Substitutions in an antibody Fv against a bacterial Trm112 family protein

Our target is a bacterial Trm112 family protein: MRCPVAVRYTDREDPGRLRLVKDSWLVCDDSQYKYPIRDGIPVMLPEEGEKWKDVAEDDLPVPPPPESSS

Our starting binder is an antibody Fv: VH: EVKLEESGAELVRPGASVTLSCAASGYAFADGPIHWVKQPPVGGLEWIGTLSANRGEIAYNQNFKGRATLTADKSSSTAYMELRSLTSEDSAVYYCTRSGLGRDSSGSVYAKFYWGQGTSVTVSS VL: DIQMTQSPSSLSASLGGKVTITCQSSQDNIFYLGWYQHKPGKGPRLLIHYIDKLRPDIPSRFSGSGSGRDYSFSISNLEPEDTATYYCLQDEYDPLTFGAGTKLELK

Computed backbone of the complex, before any changes:
């Protein structure tokens, strides 16, 4: 499983690696995108990653907030 | 700061081939894929193909299949596009563009594109 | 391949006015949709990315919106420098595809 933004916009060998953080988030160091894991399912949508991009890793809420209407 | 410098204007005969170059400076060549785009004198922009040199991946627009070849020389940070079997329909301005991930002044990562100035190709009728 | 159907092909508008340009994609789920300004002799300039995110240093009179397959781009308070051709671009799937362009002319 890879960060879609990093795979799209980098040409590195092995791009978009994800780290599990707080048992609830997948974090990409290439893009700063953070993807919540909700009910055991990673939400790998670019808009979710963009929403949390600038939230510091230590400040990520646990559990991830439910999907809200925008 | 990143610059993409494209090769100079070309005047060529029908049936010939042309090779255009796109040299990058101020930017690691392998940081993002390279795209080539055609701007005909009339009509809109048309994507030709994309080269991801480090991953060894190339995609071509089917309209250019068999006529376009994308390559790169990593040591000189230069991408190339060869276009073969030229006709008057190939007279256009050709752009190279690169995508990448950058950082703003606050350290936030964002997607970005850099565009060359374009290379004019004229195929005599 | 994803097709981007852009309309209108040309516009004529008054200084200070507002214009809206649309693109329709042939496929749902395009998030990587951008709007470019293109002037003769220059490379295209990205104004908006991710449907509605304004690029740094681009004035707020430029805006974007969209969902599903329908995307809109607007310029308010039109200025003479806005004379250009505008394109939508999807950059989510290969091949990259542009709308056909909208030529904006100010009176």
């Amino acid at each position: 499983m890879r960060c879609p933004v990093a795979v799209r916009y980098t040409d590195r060998e092995d791009p978009g690696r994800l780290r599990l953080v707080k048992d609830s988030w997948l974090v990409c160091d290439d893009s700063q995108y953070k993807y919540p894991i909700r009910d055991g399912i990673p939400v790998m949508l670019p808009e979710e990653g963009e929403k949390w991009k600038d939230v510091a890793e230590d400040d990520l809420p646990v559990p991830p907030p439910p999907e809200s209407s925008s | 700061e990143v610059k993409l410098e494209e090769s100079g204007a070309e005047l060529v005969r029908p049936g010939a081939s042309v090779t255009l170059s796109c040299a990058a400076s101020g930017y690691a060549f392998a940081d993002g894929p390279i795209h080539w785009v055609k701007q005909p004198p009339v009509g809109g922009l048309e994507w030709i193909g994309t080269l991801s040199a480090n991953r060894g991946e190339i995609a071509y627009n089917q309209n250019f299949k068999g006529r376009a070849t994308l390559t790169a020389d990593k040591s000189s940070s230069t991408a190339y596009m060869e276009l073969r079997s030229l006709t008057s329909e190939d007279s256009a301005v050709y752009y190279c563009t690169r995508s990448g991930l950058g950082r703003d002044s606050s350290g936030s990562v964002y997607a970005k594109f850099y565009w060359g100035q374009g290379t004019s190709v004229t195929v005599s009728s | 391949d994803i097709q981007m159907t852009q309309s209108p092909s040309s516009l004529s508008a008054s200084l200070g006015g507002k214009v809206t340009i649309t693109c329709q994609s042939s496929q749902d789920n395009i998030f990587y949709l951008g709007w470019y300004q293109h002037k003769p002799g220059k490379g295209p300039r990205l104004l908006i990315h991710y449907i509605d995110k304004l690029r740094p240093d681009i004035p707020s009179r430029f805006s974007g919106s969209g969902s599903g397959r329908d995307y809109s781009f607007s310029i308010s308070n039109l200025e003479p420098e806005d004379t250009a051709t505008y394109y939508c671009l999807q950059d989510e799937y290969d091949p990259l595809t542009f709308g056909a362009g909208t030529k904006l002319e100010l009176k």

The site combines a helix-and-loop stretch around R8, Y9 and D11, the segment from D29 to Y33, and a patch from P46 to D54. At the outset, CDR-H1 and CDR-H2 meet D11, CDR-H3 reaches from Y9 to Q32 and D54, and the light chain faces R8, P46 and E50.

Heavy-chain residues carry the prefix H:, light-chain residues carry L:, and target residues have none. Numbering is sequential along each chain rather than following an antibody scheme. Every structure and outcome here is a computed prediction, not a laboratory measurement. We compare each trial with the template, the best design so far.

Trial 1. After S to F at position H:108 and Y to R at position L:50, predicted binding is worse than the template's. In CDR-L2, arginine keeps the packing against E50 and adds a salt bridge. In CDR-H3, however, phenylalanine cannot make serine's hydrogen bonds to K53 and D54, and only grazes the target. Either substitution could be responsible, and we keep neither.

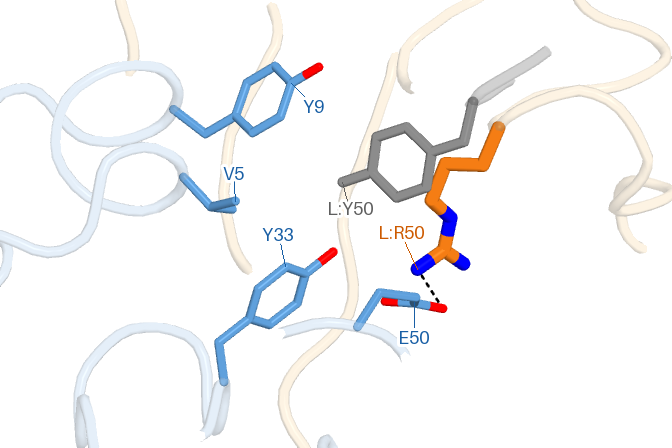
Y to R at position L:50 near V5, Y9, Y33 and E50, with the old side chain gray, the new one orange and target residues blue. In every panel, a dashed line is a polar contact in that particular model; the text goes by what most predictions agree on, which may be fewer bonds.

Trial 2. We make two substitutions, S to A at position H:52 and I to S at position L:30, and the predicted outcome is an improvement. The CDR-H2 residue brushes D11 both before and after, while the new CDR-L1 serine just reaches E47, where isoleucine has no steady contact. Such faint contacts do not explain the gain. Both substitutions enter the template.

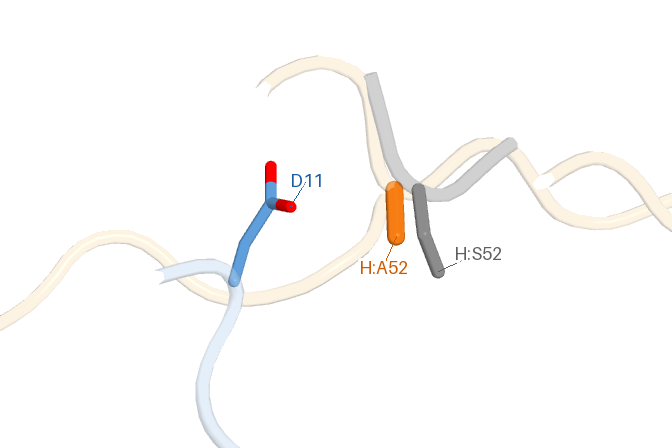
S to A at position H:52, beside D11.

Trial 3. With A to R at position H:30, N to H at position H:54 and Y to F at position L:32 in place, predicted binding stays about level. The CDR-H1 arginine only skims D11. Histidine still packs on D11 but loses asparagine's hydrogen bond to that residue's backbone. In CDR-L1, phenylalanine trades P46 for P4 while keeping V5, R8 and Y9. Small effects may cancel, and the template stands.

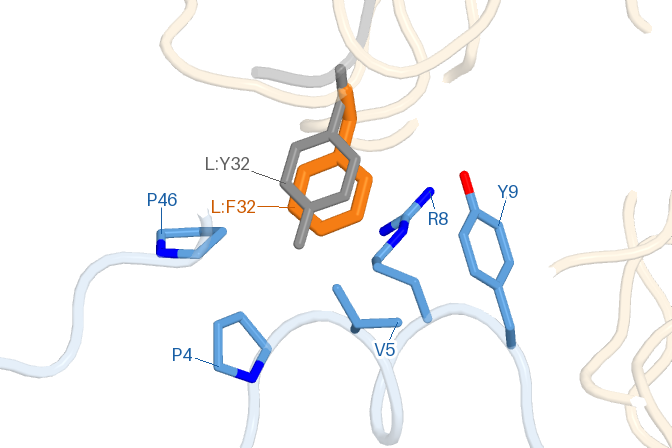
Y to F at position L:32, with P4, V5, R8, Y9 and P46.

Trial 4. Against the target, E to Y at position L:92 makes for an essentially unchanged binder in the prediction. This CDR-L3 residue gives up a backbone hydrogen bond to R8, and its new ring merely brushes R8 and P46. That bond therefore seems dispensable. We keep the glutamate.

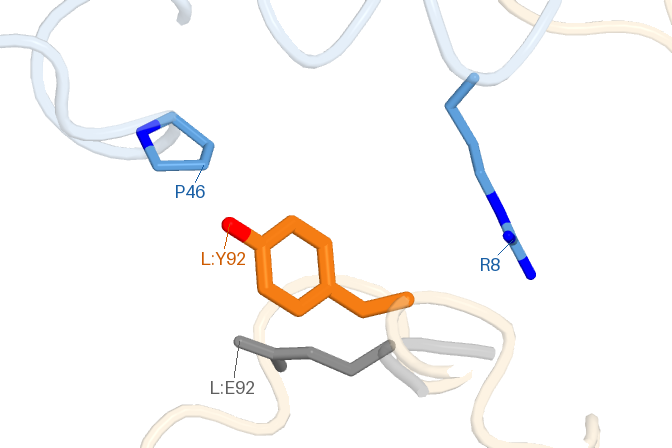
E to Y at position L:92, near R8 and P46.

Trial 5. In this model, A to R at position H:30 and D to A at position H:31 appear to leave the binder better at binding. The arginine now packs on T10 and forms a salt bridge with D30, despite lying near the positive R12. H:A31 retains the backbone hydrogen bond to D11. The same arginine brings no net gain in trial 3, so removing the neighbouring aspartate may help it reach D30, or may ease repulsion from this acidic surface. Both substitutions carry forward.

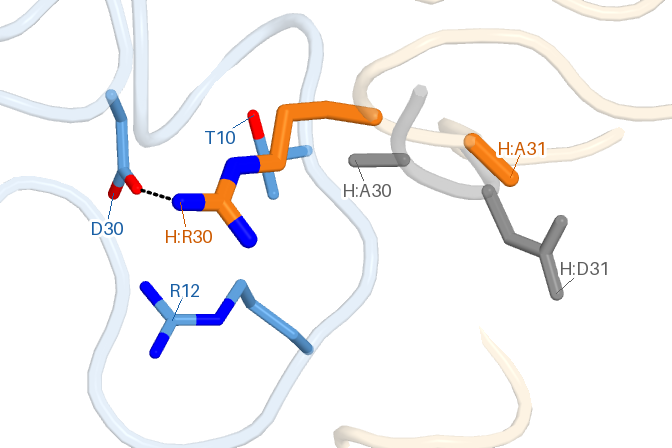
A to R at position H:30 and D to A at position H:31, with T10, R12 and D30.

Trial 6. After A to E at position H:52, G to Y at position H:100 and Y to F at position L:50, predicted binding is far worse than the template's. Glutamate puts a negative charge beside D11, where alanine packs without one, so repulsion is plausible. The CDR-H3 tyrosine has no more than glycine's slight contact with Y9, and L:F50 keeps Y9 but loses E50. We cannot apportion the damage, and all three are dropped.

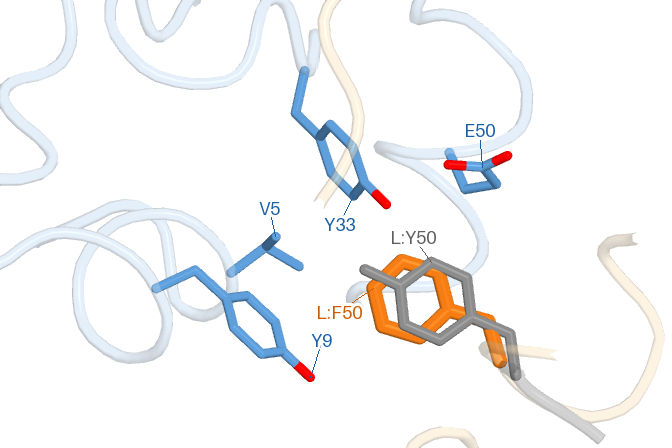
Y to F at position L:50, with V5, Y9, Y33 and E50.

Trial 7. We make three substitutions, F to Y at position H:29, G to S at position H:102 and Y to F at position L:32, and the predicted outcome is an improvement. In CDR-H1, phenylalanine hardly reaches D29 and D30, whereas tyrosine, with its added hydroxyl, hydrogen-bonds to both backbones and packs on D30. H:102 has no steady target contact either way, and L:F32 again exchanges P46 for P4. The tyrosine is the likeliest contributor, though it is not tested alone. All three join the template.

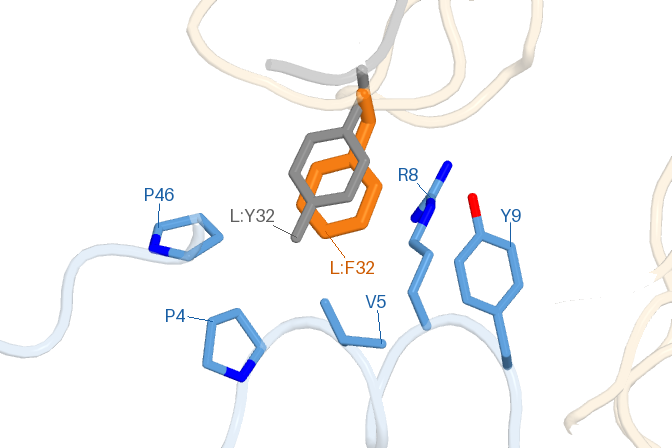
Y to F at position L:32, among P4, V5, R8, Y9 and P46.

Trial 8. With G to R at position H:107 and F to L at position H:113 in place, predicted binding falls. Both sit in CDR-H3. Arginine loses glycine's backbone hydrogen bond to Q32, perhaps because the loop needs glycine's conformational freedom. Leucine fails to maintain phenylalanine's packing on Y9. Either loss could matter, and we retain the template.

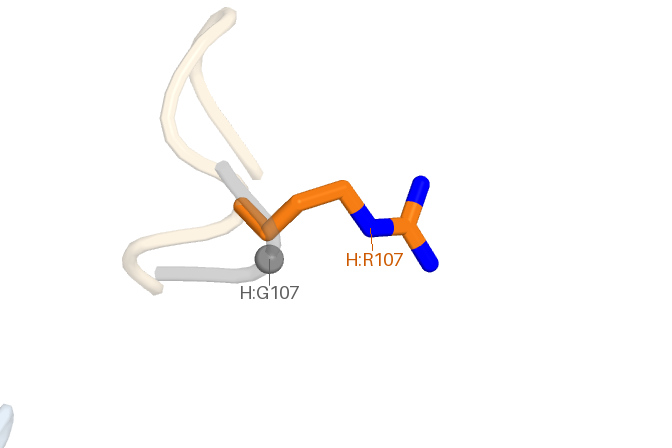
G to R at position H:107, with no target residue close enough to be drawn.

Trial 9. Against the target, G to A at position H:100 and Y to T at position L:50 make for a far worse predicted binder. Alanine, like glycine, only grazes Y9, while the short threonine loses tyrosine's packing on Y9 and E50. Farther away, H:Y29 lets go of D29 and D30, suggesting a wider shift. As in trial 6, these two positions change together, so their effects remain entangled. Neither substitution is kept.

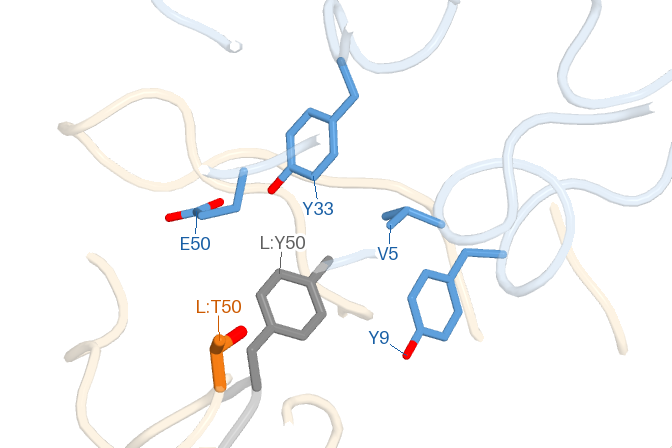
Y to T at position L:50, with V5, Y9, Y33 and E50.

Trial 10. In this model, L to W at position L:96 appears to leave the binder better at binding. This substitution stands alone, yet the CDR-L3 tryptophan has no steady target contact, and leucine only brushes R8. Elsewhere, H:P33 regains Y9 and L:F32 moves from P4 and V5 to P46, while L:D91 loses its hydrogen bond to Y9. The larger ring may act indirectly by settling the surrounding loops. It enters the template.

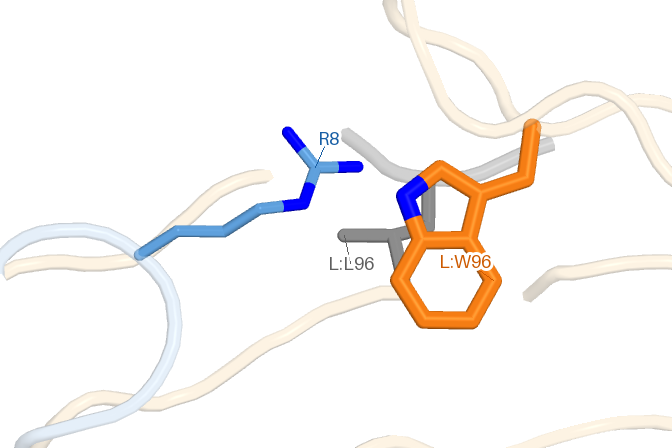
L to W at position L:96, with R8.

Trial 11. After P to L at position H:33 and N to Q at position H:54, predicted binding is worse than the template's. Leucine packs on T10 and D11 in place of proline's contact with Y9. Glutamine, like histidine earlier, loses the hydrogen bond to the D11 backbone. H:Y29 also disengages, and new CDR-H3 contacts with A6, Y9 and T10 apparently fail to compensate. We discard both substitutions.

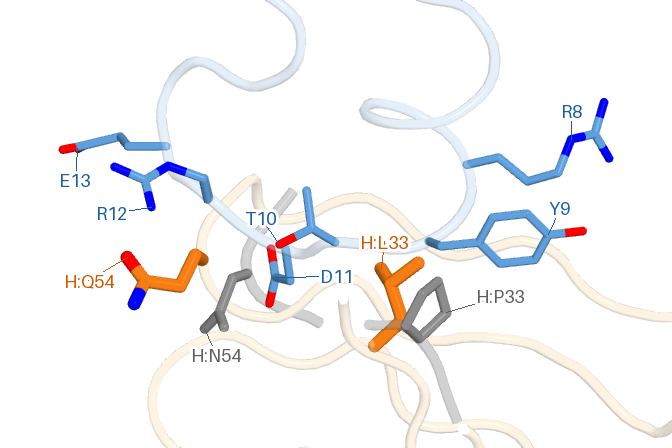
P to L at position H:33 and N to Q at position H:54, along the stretch from R8 to E13.

Trial 12. We make three substitutions, V to Q at position H:109, F to K at position L:31 and D to Y at position L:91, and the predicted outcome is a steep decline. The complex cannot be placed reliably, so we know only what the old residues do. Valine packs on S31 and Q32, phenylalanine covers P46, E47 and E50, and aspartate forms a salt bridge with R8. Changing all three may remove too much support at once. The template stays.

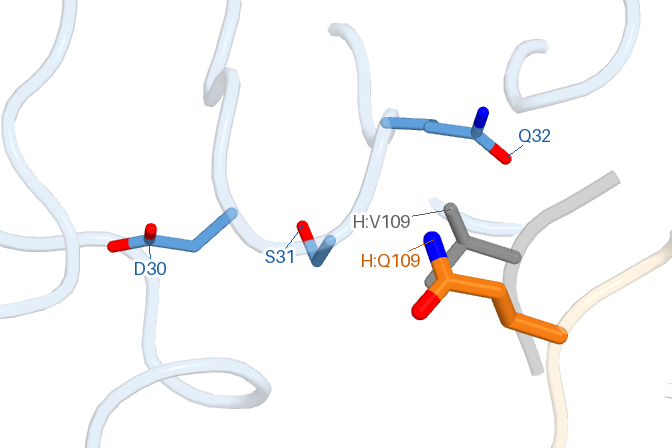
V to Q at position H:109, with D30, S31 and Q32.

Trial 13. With S to N at position H:108 in place, predicted binding stays roughly level. Asparagine packs on D54 without serine's hydrogen bonds to K53 and D54, and H:G107 loses its bond to Q32. These bonds seem less than essential, which suggests that their loss alone does not explain the declines in trials 1 and 8. We stay with serine.

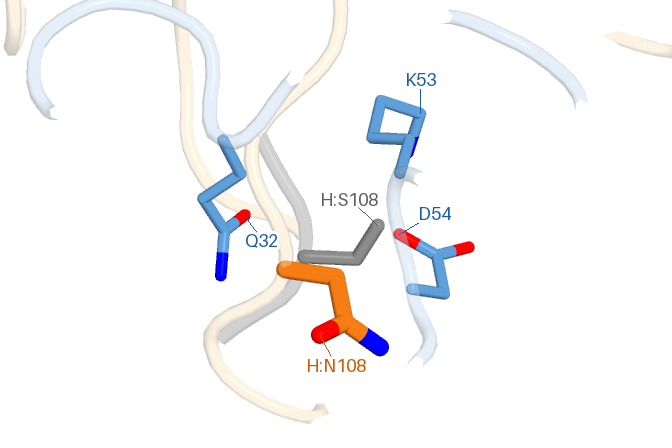
S to N at position H:108, near Q32, K53 and D54.

Trial 14. Against the target, R to N at position H:30 and Y to M at position L:50 make for a worse predicted binder. The shorter, neutral asparagine gives up the D30 salt bridge and the packing on T10, and neighbouring H:Y29 loses its hold too. Methionine only skims E50, where tyrosine packs. Both changes plausibly cost something, and neither carries forward.

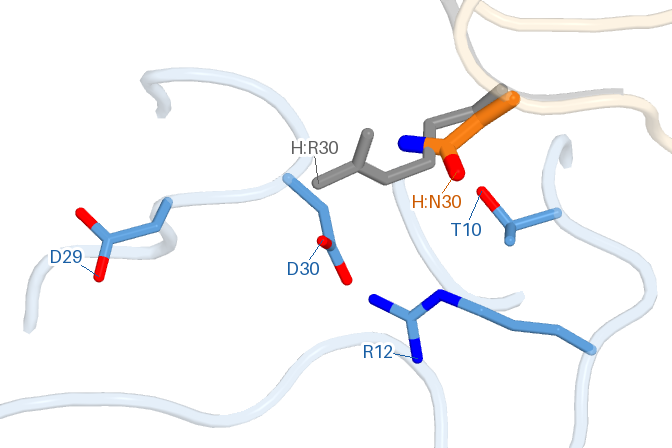
R to N at position H:30, with T10, R12, D29 and D30.

Trial 15. In this model, Y to N at position H:29, L to W at position H:101 and F to P at position L:31 appear to leave the binder far worse at binding. Asparagine loses tyrosine's contacts with D29 and D30. The CDR-H3 tryptophan gains A6 and a hydrogen bond to T10 but abandons D30, while proline keeps P46 and loses E47 and E50. The losses at both ends of the site probably outweigh the gains, and we keep the template.

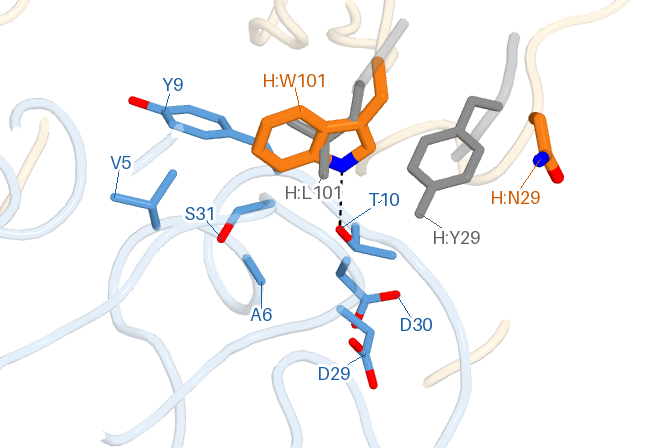
L to W at position H:101 and Y to N at position H:29, with A6, Y9, T10, D29, D30 and S31.

The best design is the one from trial 10, which also carries the substitutions from trials 2, 5 and 7. It has a confidently modelled interface and is predicted to bind far better than the starting Fv.

Its sequence is: VH: EVKLEESGAELVRPGASVTLSCAASGYAYRAGPIHWVKQPPVGGLEWIGTLAANRGEIAYNQNFKGRATLTADKSSSTAYMELRSLTSEDSAVYYCTRSGLSRDSSGSVYAKFYWGQGTSVTVSS VL: DIQMTQSPSSLSASLGGKVTITCQSSQDNSFFLGWYQHKPGKGPRLLIHYIDKLRPDIPSRFSGSGSGRDYSFSISNLEPEDTATYYCLQDEYDPWTFGAGTKLELK

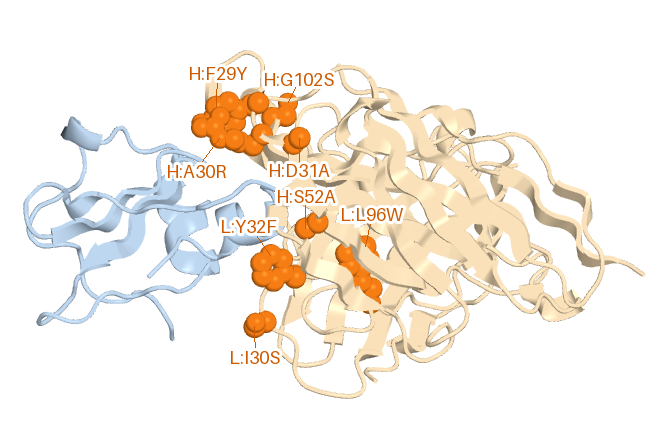
The whole final complex, with the target pale blue, the binder pale orange and side chains that differ from the start as orange spheres.

So what does this target want? Around D29 and D30, the predictions favor a hydrogen-bonding aromatic at H:29 and a long, positive side chain at H:30, with alanine at H:31. Beside D11, they favor small, uncharged H:A52 and the hydrogen bonds of H:N54 and H:R55. The best model packs H:P33, H:L101 and H:F113 against Y9, sets H:V109 against S31 and Q32, and pairs R8 with the acidic L:D91. Aromatic rings at L:31, L:32 and L:50 cover the patch from P46 to E50, and tryptophan at L:96 seems to help from behind the interface.

The predictions tolerate tyrosine at L:92 and asparagine at H:108. They argue against an acid facing D11, against replacing L:Y50 or H:G100, and against changes that pull H:Y29 off the target. Those cautions come from combined substitutions, so each remains an inference.